The target is an acylphosphatase from Chloroflexota, a small enzyme of the kind that hydrolyses acyl phosphates. Its sequence, which may represent a single domain, is: MKQVRVKVLLEGRVQGVSMRYYTQRQASEVGVGGFVRNLSDGRVEAVFEGPQDKVDAMLEWCKTGAPSARIDSIALRYEEPEGRFTGFNVRY

The site centres on a β-strand running from I71 to R77. Beside it lie K63 on a helix and K7 and R43 on other strands.

The binder is a 113-residue nanobody, numbered sequentially rather than by an antibody scheme. It starts as: QVQLQESGGGLVQPGGSLRLSCAASGTIPASHTLGWYRQAPGKERELVASIAGNGLKIYAESVEGRFTISRDNVKNTLYLQMNSLKPEDTAMYYCRDSNTDSWGQGTQVTVSS

In silico complex, binder last:
Amino acid sequence: MKQVRVKVLLEGRVQGVSMRYYTQRQASEVGVGGFVRNLSDGRVEAVFEGPQDKVDAMLEWCKTGAPSARIDSIALRYEEPEGRFTGFNVRY
Amino acid sequence: QVQLQESGGGLVQPGGSLRLSCAASGTIPASHTLGWYRQAPGKERELVASIAGNGLKIYAESVEGRFTISRDNVKNTLYLQMNSLKPEDTAMYYCRDSNTDSWGQGTQVTVSS
């Protein structure tokens, strides 16, 4: 399965709604590496790395996000996979 | 069935703006996801922006903050406001209805000094 890496920027009601917790939980269950963090401008940044079908599943999940989230906009950038993540972590 | 027609392309200097329009020949269901794609010579067609029926917008990061997608369901028209244009935005821009896989014919955007 092809390895891919994608960076997403999530905008909307995405902070203060446990988005980082649910993203980490979902990524761990799906089986992708990477991280999620809040940005000072109110957005959430995530990086997903893994097999393309699993990363695609995470991108689909991001359209809904955490139960209390409202995702208004997503910005995507595909990046070269590094193969260095040892799981999926919350960054602060 | 429903045909899509892009307009608004042209030649513009770096830093300029253009507004693309995509007119439909009939009604597009409000639930459909509409989008703009672009293809530069020698490259694959890539997503620029899309807007889902619930209003969710997806952008390529390369255009985020500079381009804005919007739709008018009464007029059955999709828009792309393109600000702060760069030479790398030069491409043929296509309108698409993702639910029917319908494409327009394209409108050329050229950003050059």

All the structures here are computational predictions, and each outcome is calculated from the predicted interface rather than measured.

In the starting model, the nanobody's CDR2 lies along the target strand. Binder K57 makes backbone hydrogen bonds to target D72 and I74, and binder Y59 does the same with I74 and L76. Between and beside them, the binder's L56 and I58 rest against the target's surface. From the nanobody framework, E61 forms salt bridges with target K7 and R77, and E64 with target R43. Each candidate is one edit to the incumbent, the best design so far, and is compared with it.

The first candidate is K57I, and the modelled interaction gets much weaker. Lysine's contacts with target D72 and I74 run through its backbone, which isoleucine could in principle supply too. Yet the variant has no reliable predicted placement on the target. The contacts do not explain the loss, and the starting design stays.

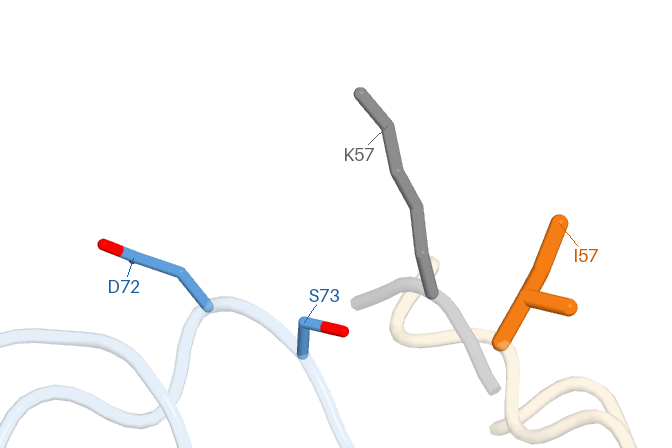
K57I beside target D72 and S73, with the old side chain in gray, the new one in orange and target residues in blue. Dashes in these pictures mark polar contacts in a single prediction; the text goes by what most predictions agree on, which may be fewer bonds.

G55D makes the modelled interaction far weaker. Binder G55, in CDR2, only grazes target D72, and with aspartate there the prediction fails to settle on a pose. A negative charge near D72 could be unwelcome, but glycine also permits backbone angles that are difficult for other residues, so the loop may object to any side chain here.

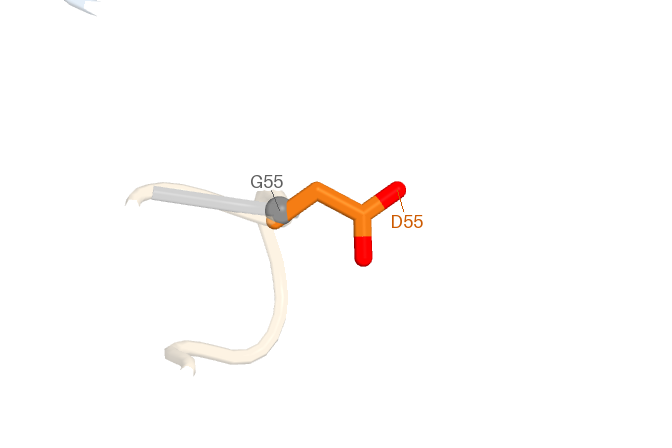
G55D, with the variant laid onto the earlier design's pose and no target residue near enough to draw.

With L56I, the modelled interaction weakens sharply. Binder L56 nestles against target K63, I71, D72, S73 and I74, spanning helix and strand, whereas the isoleucine variant cannot be placed with confidence. The two residues are isomers and similarly hydrophobic, which suggests that shape matters: isoleucine branches next to the backbone, leucine one carbon further out.

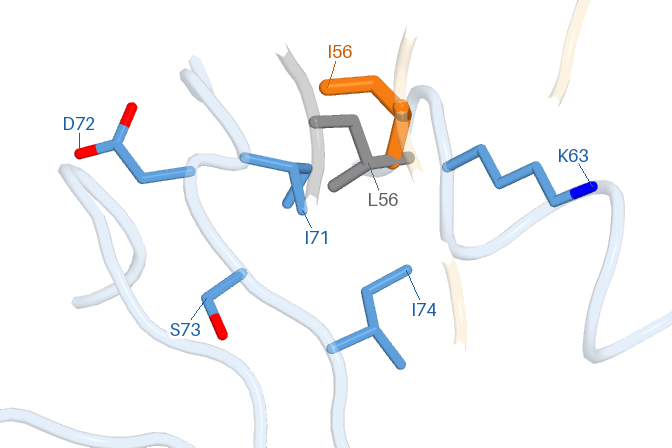
L56I among target K63, I71, D72, S73 and I74.

Next comes I58T, which leaves the modelled interaction much weaker. Binder I58 leans on target L76, one nonpolar side chain against another. Threonine keeps the branch near the backbone but is shorter and carries a hydroxyl, so it probably covers that leucine less well. No dependable pose emerges.

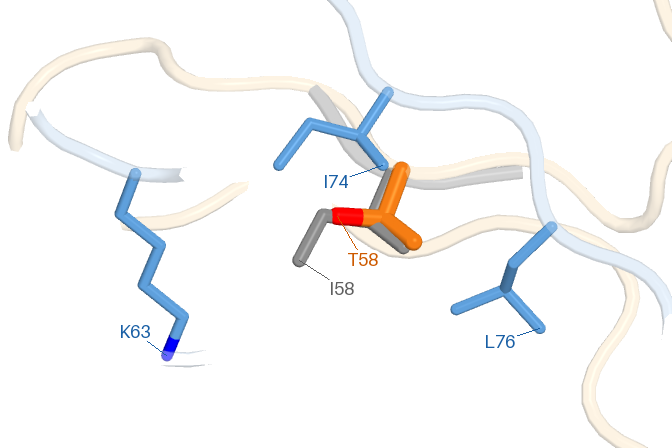
I58T with target K63, I74 and L76.

Y59R strengthens the modelled interaction. Arginine keeps the backbone hydrogen bonds that tyrosine makes to target I74 and L76, and adds a salt bridge to E11, a hydrogen bond to S73 and packing against A75. Binder E64 gives up its own contact with A75. Since E64 starts out close to the target's like-charged E11, a positive side chain in this area may also ease some repulsion. Y59R becomes the incumbent.

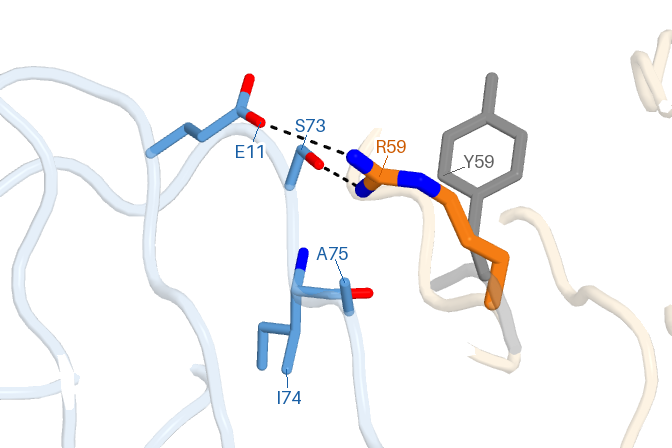
Y59R with target E11, S73, I74 and A75.

After P29S, the modelled interaction is essentially unchanged. This binder position is in CDR1, and neither proline nor serine keeps up any contact with the target. Loosening the backbone away from the interface seems to matter little, and the incumbent retains its proline.

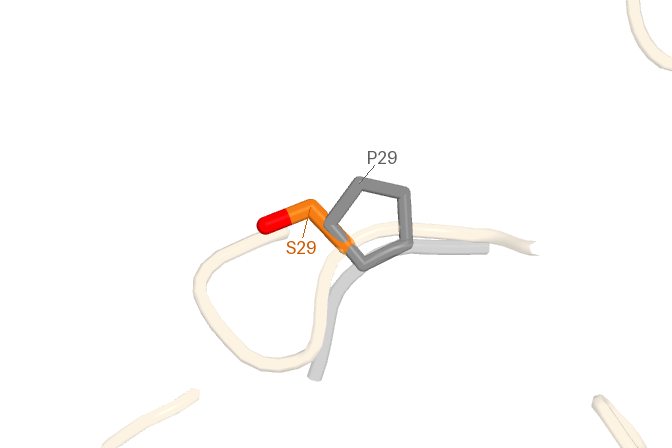
P29S, with no target residue close enough to show.

K57I is tried again, now alongside R59, and the modelled interaction gets stronger. Isoleucine preserves the backbone hydrogen bonds to target D72 and I74. Its branched side chain favors an extended backbone, which might help this stretch pair with the target strand. That can only be part of the story, since the same edit fares badly alongside Y59. Binder R59 also loses its side-chain contacts with E11, S73 and A75, so the contacts alone do not account for the gain. The incumbent now carries K57I+Y59R.

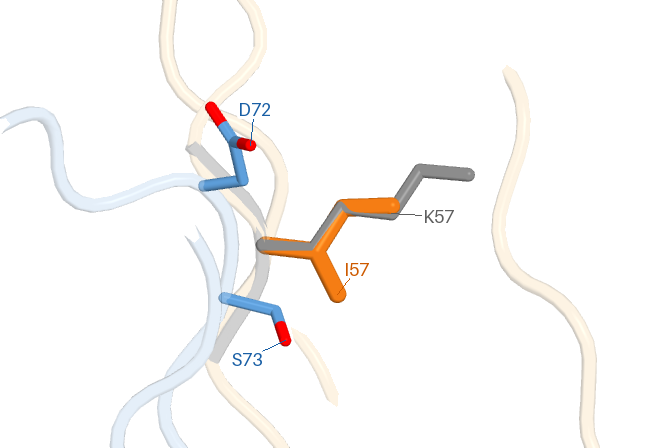
K57I in the R59 design, next to target D72 and S73.

G55A gives a much weaker modelled interaction. Alanine brushes target D72 just as lightly as glycine does, so the contacts offer no explanation. Because even an uncharged methyl group is costly, charge is unlikely to be the whole problem with the earlier aspartate. Both results fit the idea that CDR2 needs glycine's backbone freedom here, and G55 stays.

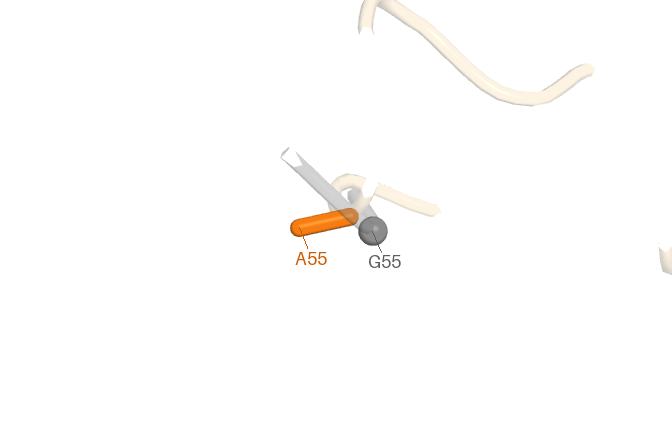
G55A, where no target residue lies close enough to be drawn.

With R59F, the modelled interaction grows stronger. The incumbent's arginine is by now left with only its backbone hydrogen bonds to target I74 and L76. Phenylalanine keeps those and lays its ring against I74 and A75, plausibly a better use of this nonpolar patch than a charged side chain with no partner. The edit is kept, making the incumbent K57I+Y59F relative to the start.

This design differs from the very first candidate only by tyrosine's hydroxyl, yet their predictions are far apart. Positions 57 and 59 apparently have to be judged together.

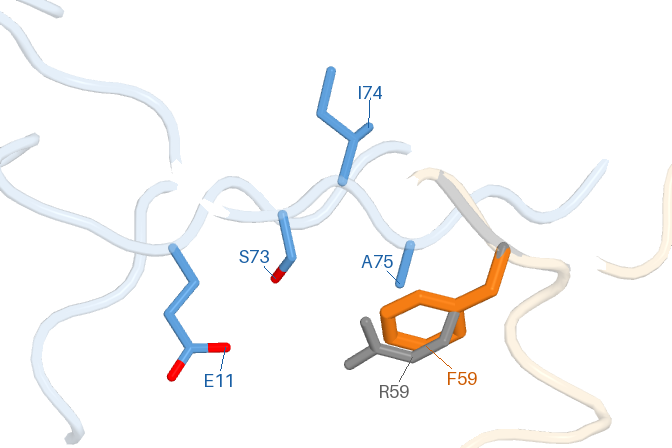
R59F alongside target E11, S73, I74 and A75.

L56F weakens the modelled interaction greatly. In the incumbent, binder L56 sits against target K63, I71, D72 and S73, and substituting phenylalanine leaves the complex without a trustworthy pose. A broad, rigid ring may not fit where leucine does. As with isoleucine, being hydrophobic is not enough.

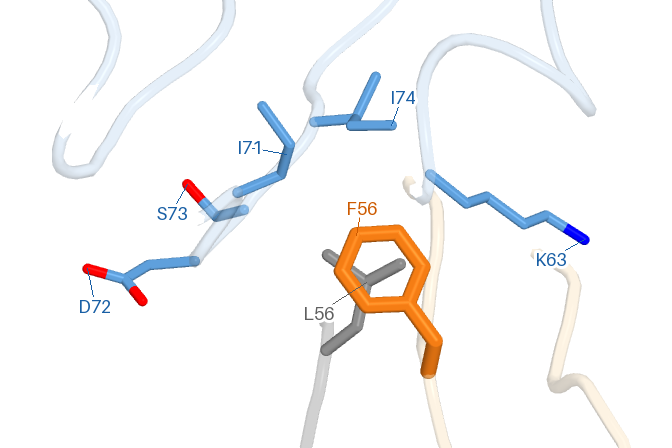
L56F with target K63, I71, D72, S73 and I74.

I58T returns on the current incumbent, and the modelled interaction again becomes much weaker. Here binder I58 touches target K63 as well as I74 and L76. This time the variant does have a pose: threonine still meets I74 and L76 but loses K63, while binder L56 picks up contact with I74. The smaller, more polar side chain probably fills the space between helix and strand too poorly. I58 is retained.

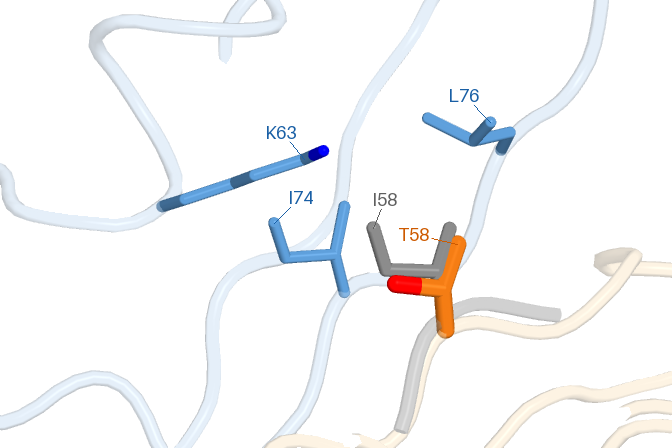
I58T in the F59 design, shown with target K63, I74 and L76.

For I57H, the modelled interaction is far weaker. Histidine makes the same backbone hydrogen bonds to target D72 and I74 as isoleucine, and binder L56 even gains contact with I74, so nothing in the contacts accounts for the drop. Lysine, isoleucine and histidine can all make this pairing. Any preference among them may come from how the side chain shapes CDR2 together with its neighbors.

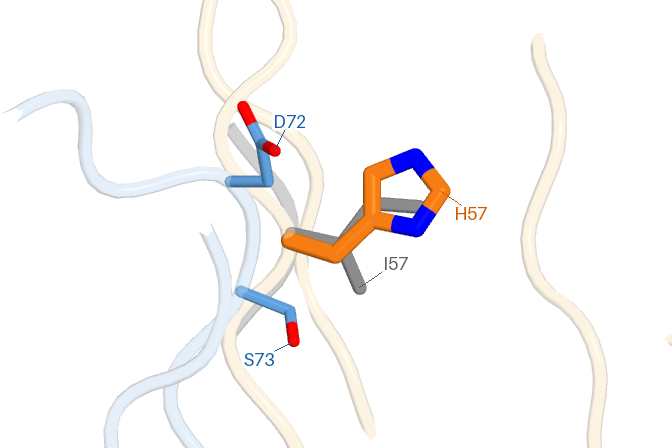
I57H near target D72 and S73.

The edit F59L makes the modelled interaction much weaker. Phenylalanine combines backbone bonds to target I74 and L76 with packing on I74 and A75, but with leucine the binder's position becomes uncertain. Tyrosine, arginine and phenylalanine each support a pose in at least one design, and all are longer and end in a flat group. Leucine may lack the necessary reach or shape. F59 stays.

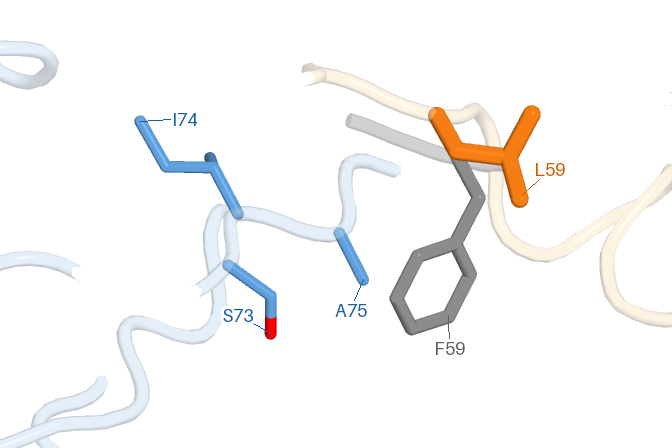
F59L beside target S73, I74 and A75.

L56Q brings a large drop in the strength of the modelled interaction. Leucine's snug contact with target K63, I71, D72 and S73 gives way to no clear pose at all. Glutamine's amide might seem a suitable partner for lysine or aspartate, but tucking it against the target costs hydrogen bonds to water. Taken together, the edits here suggest that both leucine's shape and its nonpolar character matter.

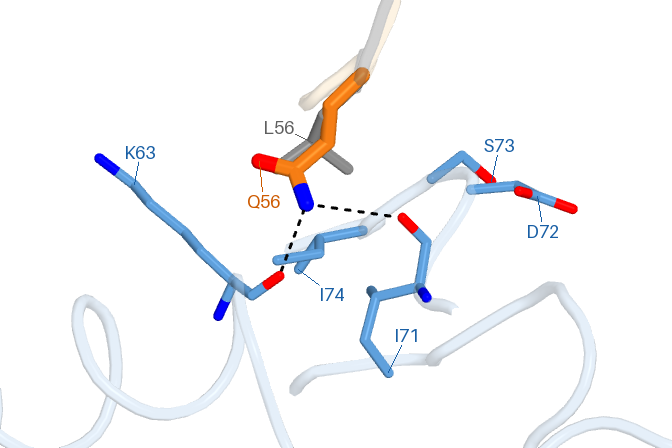
L56Q amid target K63, I71, D72, S73 and I74.

With I58R, the modelled interaction gets far weaker. Isoleucine rests on target K63, I74 and L76, while the arginine variant finds no convincing placement. Arginine would bring a long, charged side chain to a largely nonpolar patch, next to the positive charge of K63. Crowding and repulsion are both plausible causes.

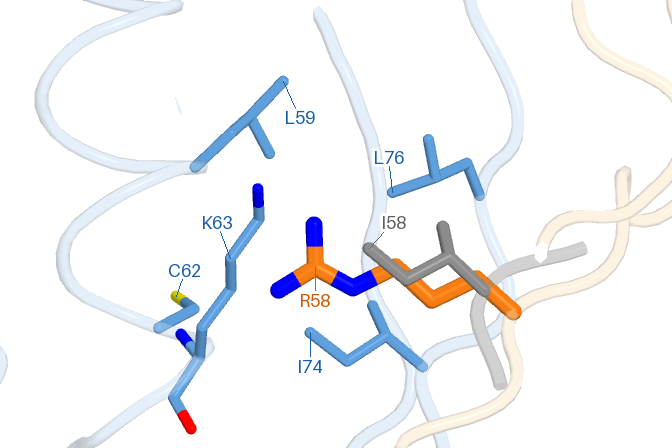
I58R, laid onto the earlier design's pose, with target L59, C62, K63, I74 and L76.

I58Y also leaves the modelled interaction much weaker. Isoleucine's packing against target K63, I74 and L76 is again replaced by an uncertain pose. Tyrosine has plenty of nonpolar surface, but its ring is probably too bulky to sit here while the backbone on either side stays paired with the target. The incumbent keeps I58.

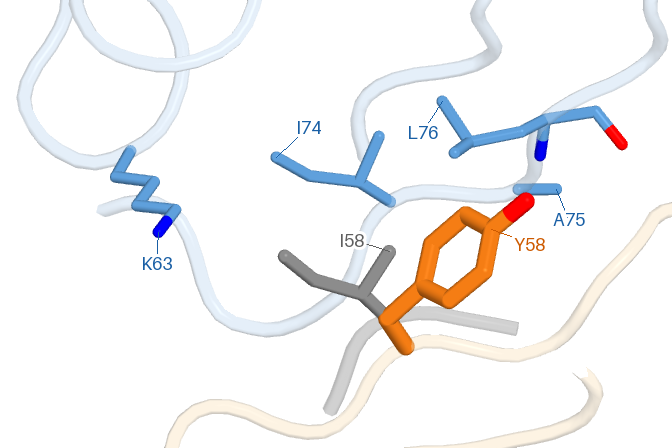
I58Y, overlaid on the earlier design's pose, with target K63, I74, A75 and L76.

The best design overall is K57I+Y59F, reached by way of R59. Its interface is predicted with confidence, and its modelled interaction is far stronger than that of the start. Its sequence is: QVQLQESGGGLVQPGGSLRLSCAASGTIPASHTLGWYRQAPGKERELVASIAGNGLIIFAESVEGRFTISRDNVKNTLYLQMNSLKPEDTAMYYCRDSNTDSWGQGTQVTVSS

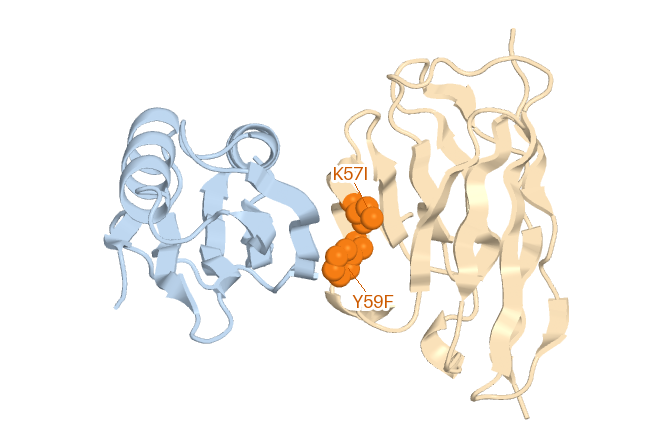
The whole final complex, with the target in pale blue, the binder in pale orange and the side chains that differ from the start as orange spheres.

What the predictions favor against this target is a CDR2 that pairs backbone to backbone with the strand from D72 to L76, through binder positions 57 and 59. Isoleucine at 57 and phenylalanine at 59 are the best combination tried, with the ring covering target I74 and A75. The benefit of I57 depends on its company, as it helps beside R59 and hurts beside Y59.

The other packing positions appear to need nonpolar side chains of a particular size and shape: leucine at 56 against target K63 and I71 to S73, and isoleucine at 58 against K63, I74 and L76. Glycine is preferred at 55, although it hardly meets the target. Around this core, acidic framework residues meet basic target residues in the final model: binder E61 with K7 and R77, E64 with R43, and E44 with K2. None of these is edited, so their individual worth is untested.

The predictions argue against adding a side chain at 55, changing the branching, bulk or polarity at 56, putting polar or bulky residues at 58, and using histidine at 57 or leucine at 59.